Nanobody mutants against Schizosaccharomyces pombe Cgi121

The target was Cgi121 from Schizosaccharomyces pombe, a subunit of the tRNA-modifying EKC/KEOPS complex.

Target sequence: MILPLFPETQVHVFVYENVSNCAAIHEQLISQNPIYDYAFLDAATILYKKQVYSAIIRALEDRRDEQMKTKTIHSEVILSLSPKTEISSAFRQFSMTKKSKNIVVVKIDSKLTEEEEFERLDKLVEGNRVEFSDEELQKLIDFKVLKKNYKLDPSTLENPLASILSSIALRGYS

Starting nanobody (VHH) sequence: QWQLVESGGGLVQAGGSLRLSCTASGFTFDSYQMGWYRQTAGNEREWVALISKSGQMDYADSVKGRFTISRDNAKNTVYLQMNSLKPEDTAVYYCTARLHDKFGTTEDYWGQGTPVTVSS

The site comprised a helix and loop from Glu61 to Lys71, the stretch from Lys84 to Ser88, Glu8, Asp109 and the tail from Gly172 to Ser174. The starting binder met it with all three CDRs and several framework residues. Numbering is sequential along each chain and follows no antibody scheme. All structures and outcomes were computed, and none was checked by experiment.

Mutant 1. Changing binder glutamine 33 to aspartate and glycine 104 to aspartate made predicted affinity fall sharply from the start. In CDR1, Gln33 had hydrogen-bonded to the backbone of target Glu66, while Gly104 in CDR3 had grazed target Arg63. The mutant could not be placed reliably, so repulsion between Asp33 and target Glu66 was only a possible cause.

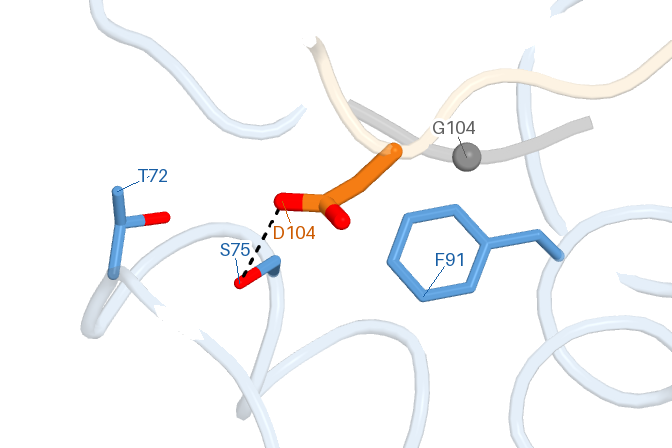
Glycine 104 to aspartate, with the old binder overlaid on the new pose, the old residue gray, the new one orange and target Thr72, Ser75 and Phe91 blue. These views use one predicted model apiece and draw its polar contacts as dashes; some don't hold up in repeat predictions, and the text doesn't count them.

Mutant 2. With leucine 50 to phenylalanine in CDR2 and aspartate 108 to tryptophan in CDR3, computed binding stayed about level. Phe50 lay against target Gln67 and Lys69 as leucine had, and Trp108 rested on target Thr70 and Lys71, where aspartate had made little contact. Losses elsewhere, including the hold of binder Trp47 on target Ile87, may have offset the gain. The start remained the running best.

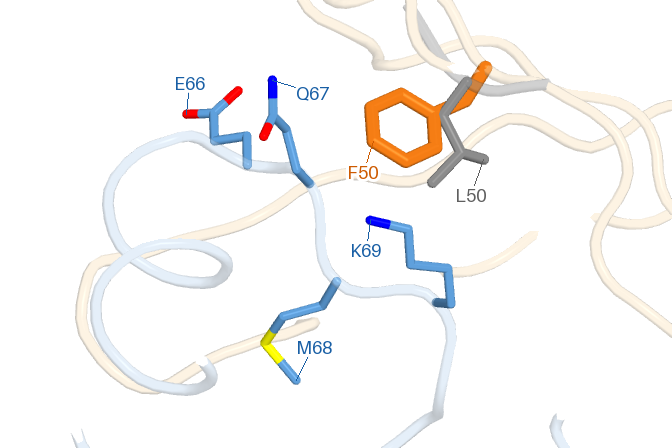
Leucine 50 to phenylalanine, beside target Glu66, Gln67, Met68 and Lys69.

Mutant 3. Glutamine 33 to isoleucine left predicted affinity essentially unchanged and was not kept. The hydrogen bond to the backbone of target Glu66 gave way to packing against the same residue, suggesting that this bond was replaceable.

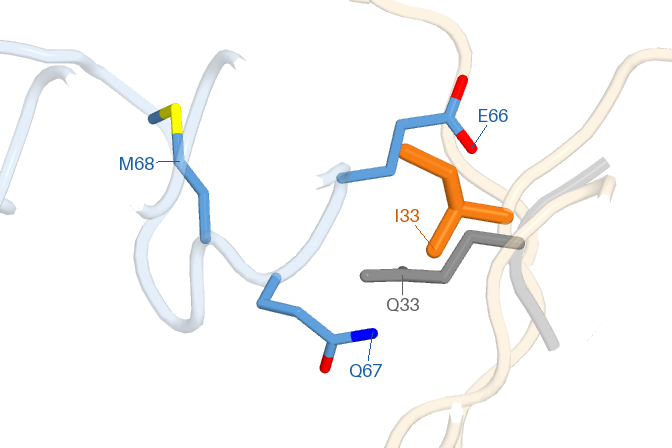
Glutamine 33 to isoleucine, with target Glu66, Gln67 and Met68.

Mutant 4. Glutamine 33 to arginine with threonine 105 to proline improved the modelled interface greatly and became the running best. Arg33 hydrogen-bonded to the target backbone at Met68 instead of Glu66. In CDR3, Thr105 had only skimmed target Lys71, whereas Pro105 sat against Met68, and binder Arg98 gained a bond to the backbone of target Thr70. Arginine's reach and proline's rigidity could both have suited this loop, but their effects were not separated.

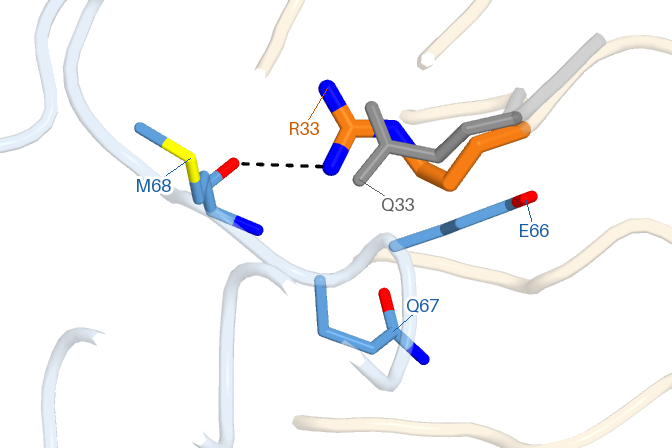
Glutamine 33 to arginine, with target Glu66, Gln67 and Met68.

Mutant 5. The CDR2 pair serine 52 to threonine and glutamine 56 to serine was strongly disfavored by the calculation. Ser52 had lightly touched target Gln67, and Thr52 pressed against Glu66 instead. Ser56 lacked the backbone hydrogen bond that Gln56 had made to target Gln67. Either the added branch or the shortened side chain may have shifted CDR2.

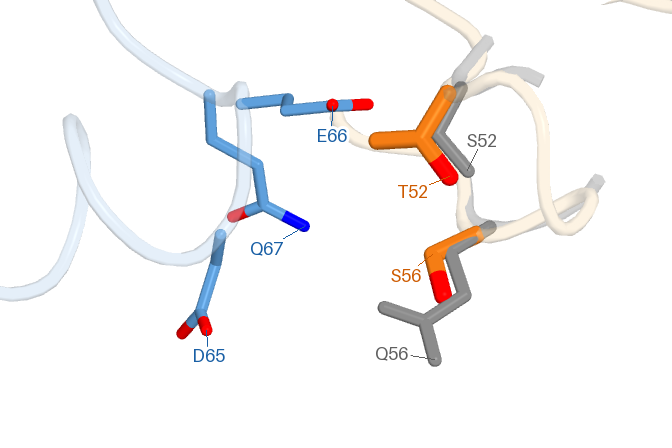
Serine 52 to threonine and glutamine 56 to serine, near target Asp65, Glu66 and Gln67.

Mutant 6. After arginine 33 to aspartate and glycine 104 to aspartate, computed binding went down steeply. Arg33 had bonded to the backbone of target Met68, and Gly104 had brushed target Arg63 and Met68. No dependable pose emerged. Aspartate cannot donate arginine's hydrogen bond, and a side chain at 104 might have crowded CDR3, so either mutation could have been responsible.

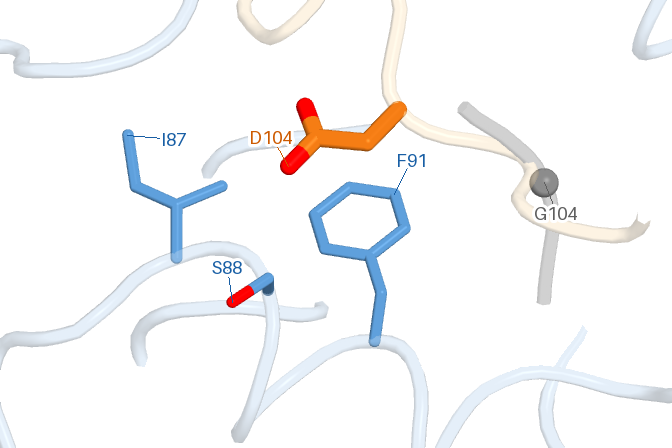
Glycine 104 to aspartate, with the old binder overlaid on the new pose near target Ile87, Ser88 and Phe91.

Mutant 7. A binder carrying serine 52 to arginine and tyrosine 59 to glutamine was predicted to bind far worse. The original CDR2 residues had made only marginal contact, with target Gln67 and Thr85 respectively. Arginine may have been too large for position 52, but the mutant's placement was too uncertain to show a cause.

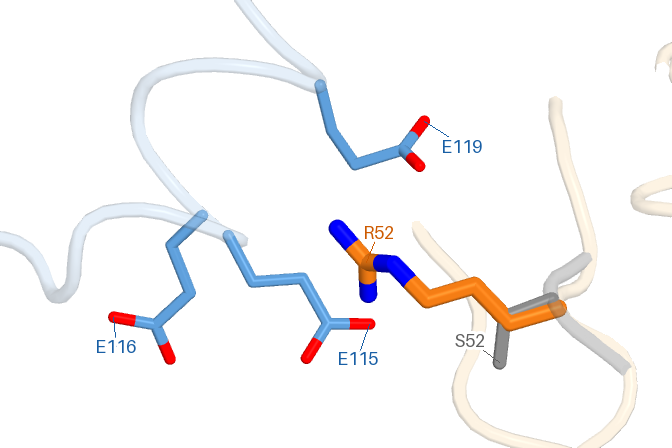
Serine 52 to arginine, with the old binder superimposed on the new pose beside target Glu115, Glu116 and Glu119.

Mutant 8. Serine 52 to alanine and phenylalanine 103 to tyrosine raised predicted affinity slightly, and both were carried forward. Ala52 stayed at the fringe of target Gln67 and also grazed Asp65. In CDR3, Tyr103 kept phenylalanine's backbone hydrogen bond to target Arg63 and its packing against Asp109. These nearly identical contacts did not explain the small gain.

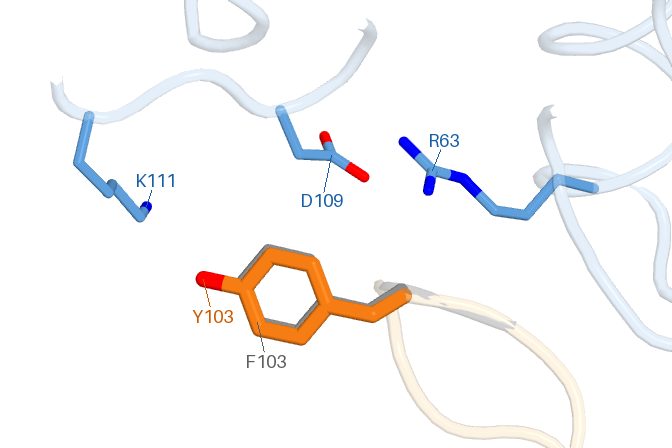
Phenylalanine 103 to tyrosine, with target Arg63, Asp109 and Lys111.

Mutant 9. On changing arginine 98 to histidine, the modelled interface deteriorated severely. From CDR3, Arg98 had hydrogen-bonded to the backbone of target Met68 and Thr70. Histidine, shorter and mostly uncharged, probably could not bridge those positions, although there was no trustworthy pose to inspect.

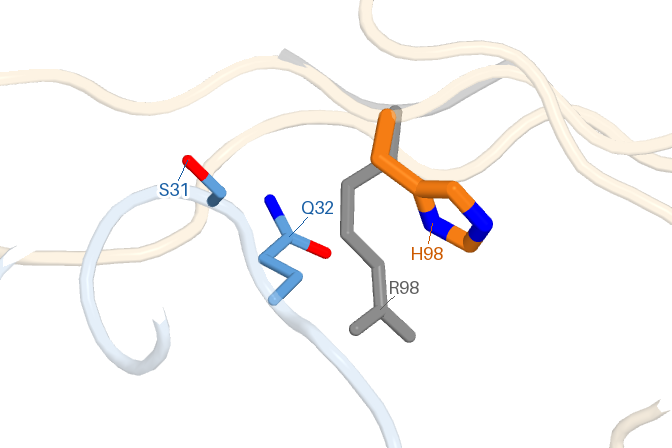
Arginine 98 to histidine, with the old binder overlaid on the new pose near target Ser31 and Gln32.

Mutant 10. Methionine 57 to lysine lowered predicted affinity. Both versions of this CDR2 residue made only glancing contact with target Gln67, so the contacts offered no explanation.

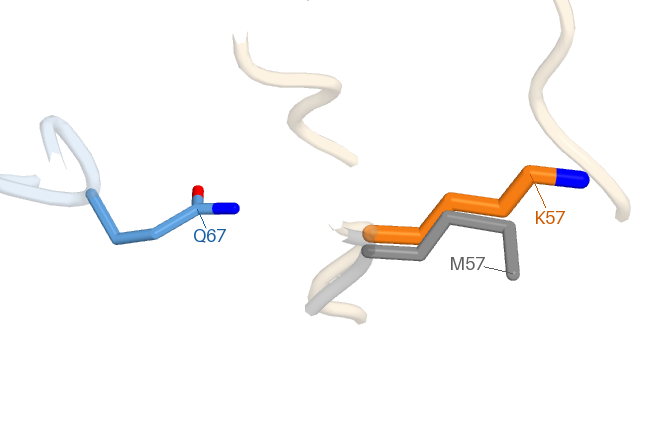
Methionine 57 to lysine, beside target Gln67.

Mutant 11. Tyrosine 103 to phenylalanine with glycine 104 to asparagine sent computed binding far down. Tyr103 had engaged target Arg63 and Asp109, with Gly104 just reaching Arg63 and Met68, but the mutant had no reliable placement. Because earlier designs had accommodated Phe103, losing the small, flexible glycine seemed the likelier cause, though that was not tested alone.

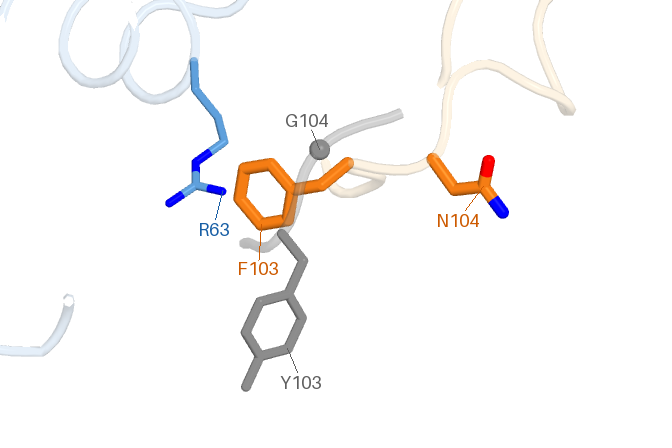
Tyrosine 103 to phenylalanine and glycine 104 to asparagine, with the old binder overlaid on the new pose beside target Arg63.

Mutant 12. Tyrosine 103 to arginine was heavily disfavored by the calculation. The tyrosine had rested against target Asp109 and made a backbone hydrogen bond to Arg63. Arginine might have paired with that aspartate, yet no credible pose formed. Loss of the ring or repulsion from target Arg63 could have accounted for this.

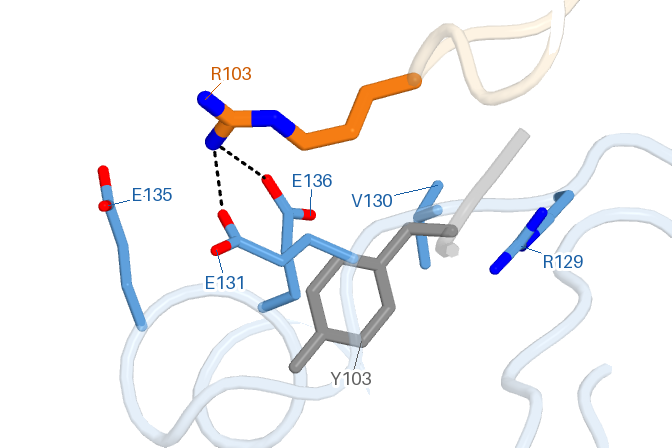
Tyrosine 103 to arginine, with the old binder superimposed on the new pose near target Arg129, Glu131, Glu135 and Glu136.

Mutant 13. With methionine 57 to isoleucine, predicted affinity rose, giving a new running best. Like methionine, Ile57 hardly reached target Gln67, but other contacts shifted. Binder Ala52 replaced Leu50 against target Gln67, Asp58 closed on target Lys69, and His100 settled against target Met68. The β-branched side chain may have helped indirectly by steadying the CDR2 strand, as flexible methionine and lysine would do less well.

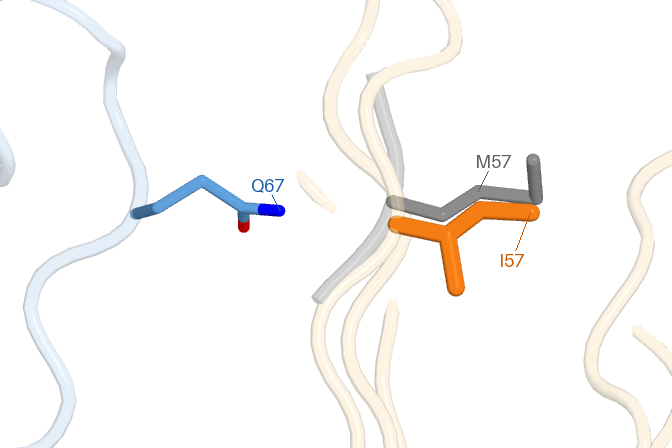
Methionine 57 to isoleucine, beside target Gln67.

Mutant 14. Glutamine 56 to arginine and histidine 100 to tyrosine improved the modelled interface slightly, and both joined the running best. Arg56 retained glutamine's contact with target Asp65 and backbone bond to Gln67, and added salt bridges to Asp62 and Asp65. In CDR3, Tyr100 lay against target Glu66 and Met68 as histidine had, and also bonded to the Met68 backbone. Either mutation could have helped, while the closeness of Arg56 to positive target Lys69 may have limited the gain.

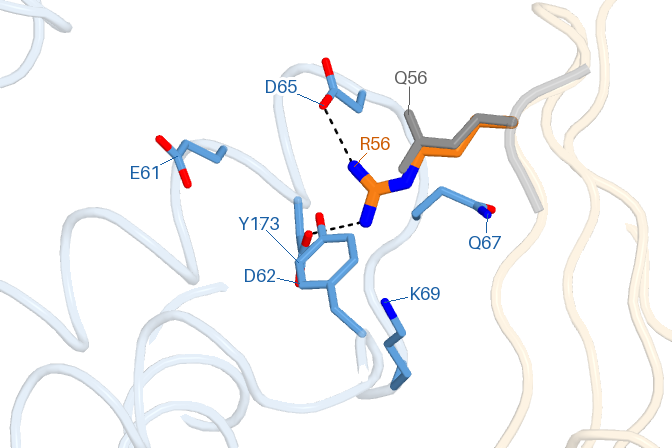
Glutamine 56 to arginine, among target Asp62, Asp65, Gln67 and Lys69.

Mutant 15. When aspartate 58 was changed to arginine, computed binding went down. In CDR2, Asp58 had made a salt bridge with target Lys69 and a hydrogen bond to Gln67, despite lying near Asp62. Arg58 paired with target Asp65 and leaned on Gln67 and Tyr173, but put a positive charge beside Lys69. Pairing with that lysine appeared to be worth more than the new contacts.

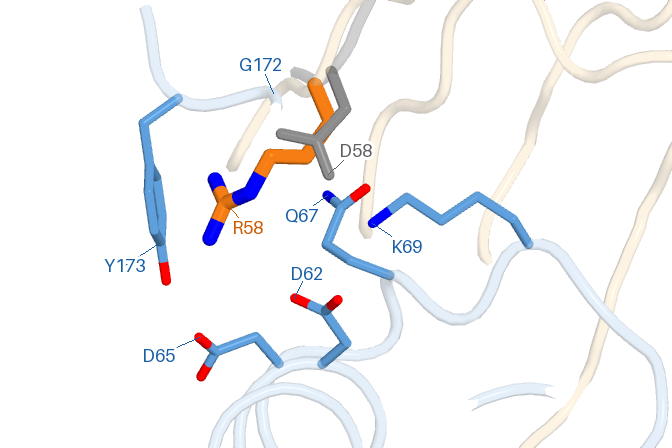
Aspartate 58 to arginine, among target Asp62, Asp65, Gln67, Lys69 and Tyr173.

Mutant 16. Lysine 53 to arginine with tyrosine 103 to isoleucine was predicted to bind about as well as the running best and was not adopted. In CDR2, Arg53 preserved the salt bridge to target Glu66. Ile103 kept the backbone bond to target Arg63 but lost contact with Asp109. Unless Arg53 masked a cost, the ring at 103 was dispensable, which pointed to arginine's charge or length as the trouble in mutant 12.

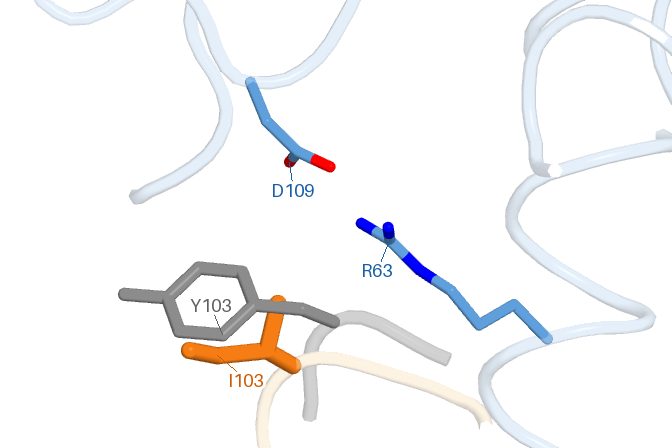
Tyrosine 103 to isoleucine, with target Arg63 and Asp109.

Mutant 17. Arginine 98 to leucine made predicted affinity fall. The hydrogen bonds to the backbone of target Met68 and Thr70 disappeared, and Leu98 found no lasting partner. Taken with the histidine mutant, this suggested that the position needed a long hydrogen-bond donor.

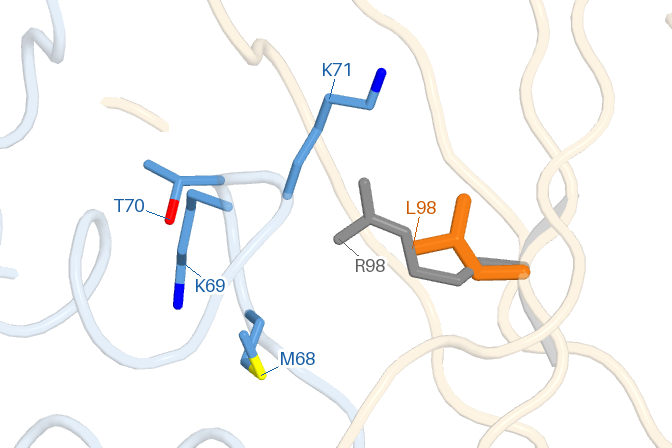
Arginine 98 to leucine, with target Met68, Lys69, Thr70 and Lys71.

The best design overall was mutant 14, which had a confidently modelled interface and was predicted to bind far better than the start. It carried Arg33, Ala52, Arg56, Ile57, Tyr100, Tyr103 and Pro105.

Final sequence: QWQLVESGGGLVQAGGSLRLSCTASGFTFDSYRMGWYRQTAGNEREWVALIAKSGRIDYADSVKGRFTISRDNAKNTVYLQMNSLKPEDTAVYYCTARLYDKYGPTEDYWGQGTPVTVSS

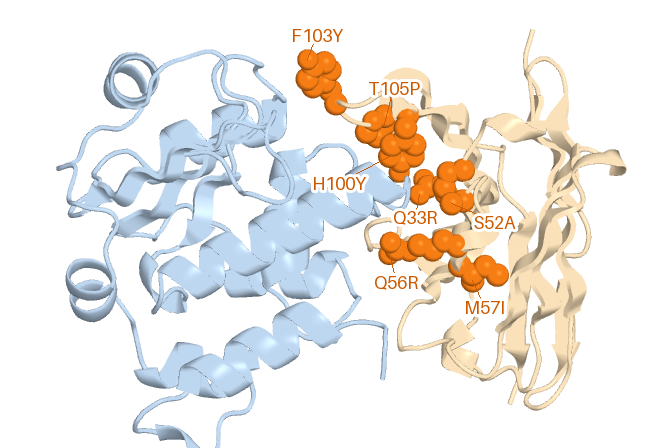
The whole final complex, with the target pale blue, the binder pale orange and the side chains that differ from the start as orange spheres.

The predictions favored a binder that hydrogen-bonded to the backbone of the target loop from Gln67 to Thr70. Binder Arg33 and Arg98 supplied long donors, joined by Tyr37 and Tyr100, while Tyr100 and Pro105 lay against target Met68. In CDR2, the favored charges matched their local partners: positive at 53 for target Glu66, positive at 56 for target Asp62 and Asp65, and negative at 58 for target Lys69. Framework Glu46, Trp47 and Asp61 held the target from Thr85 to Ser88, though they were never varied.

The calculation also preferred isoleucine at binder position 57 and, on evidence largely from paired mutations, a small residue at 52, an aromatic or hydrophobic one at 103 and glycine at 104. It disfavored replacing Arg98 and placing a positive charge at 57, 58 or 103. Aspartate at 33, serine at 56 and glutamine at 59 appeared only in strongly disfavored pairs, so the case for avoiding each of them was less certain.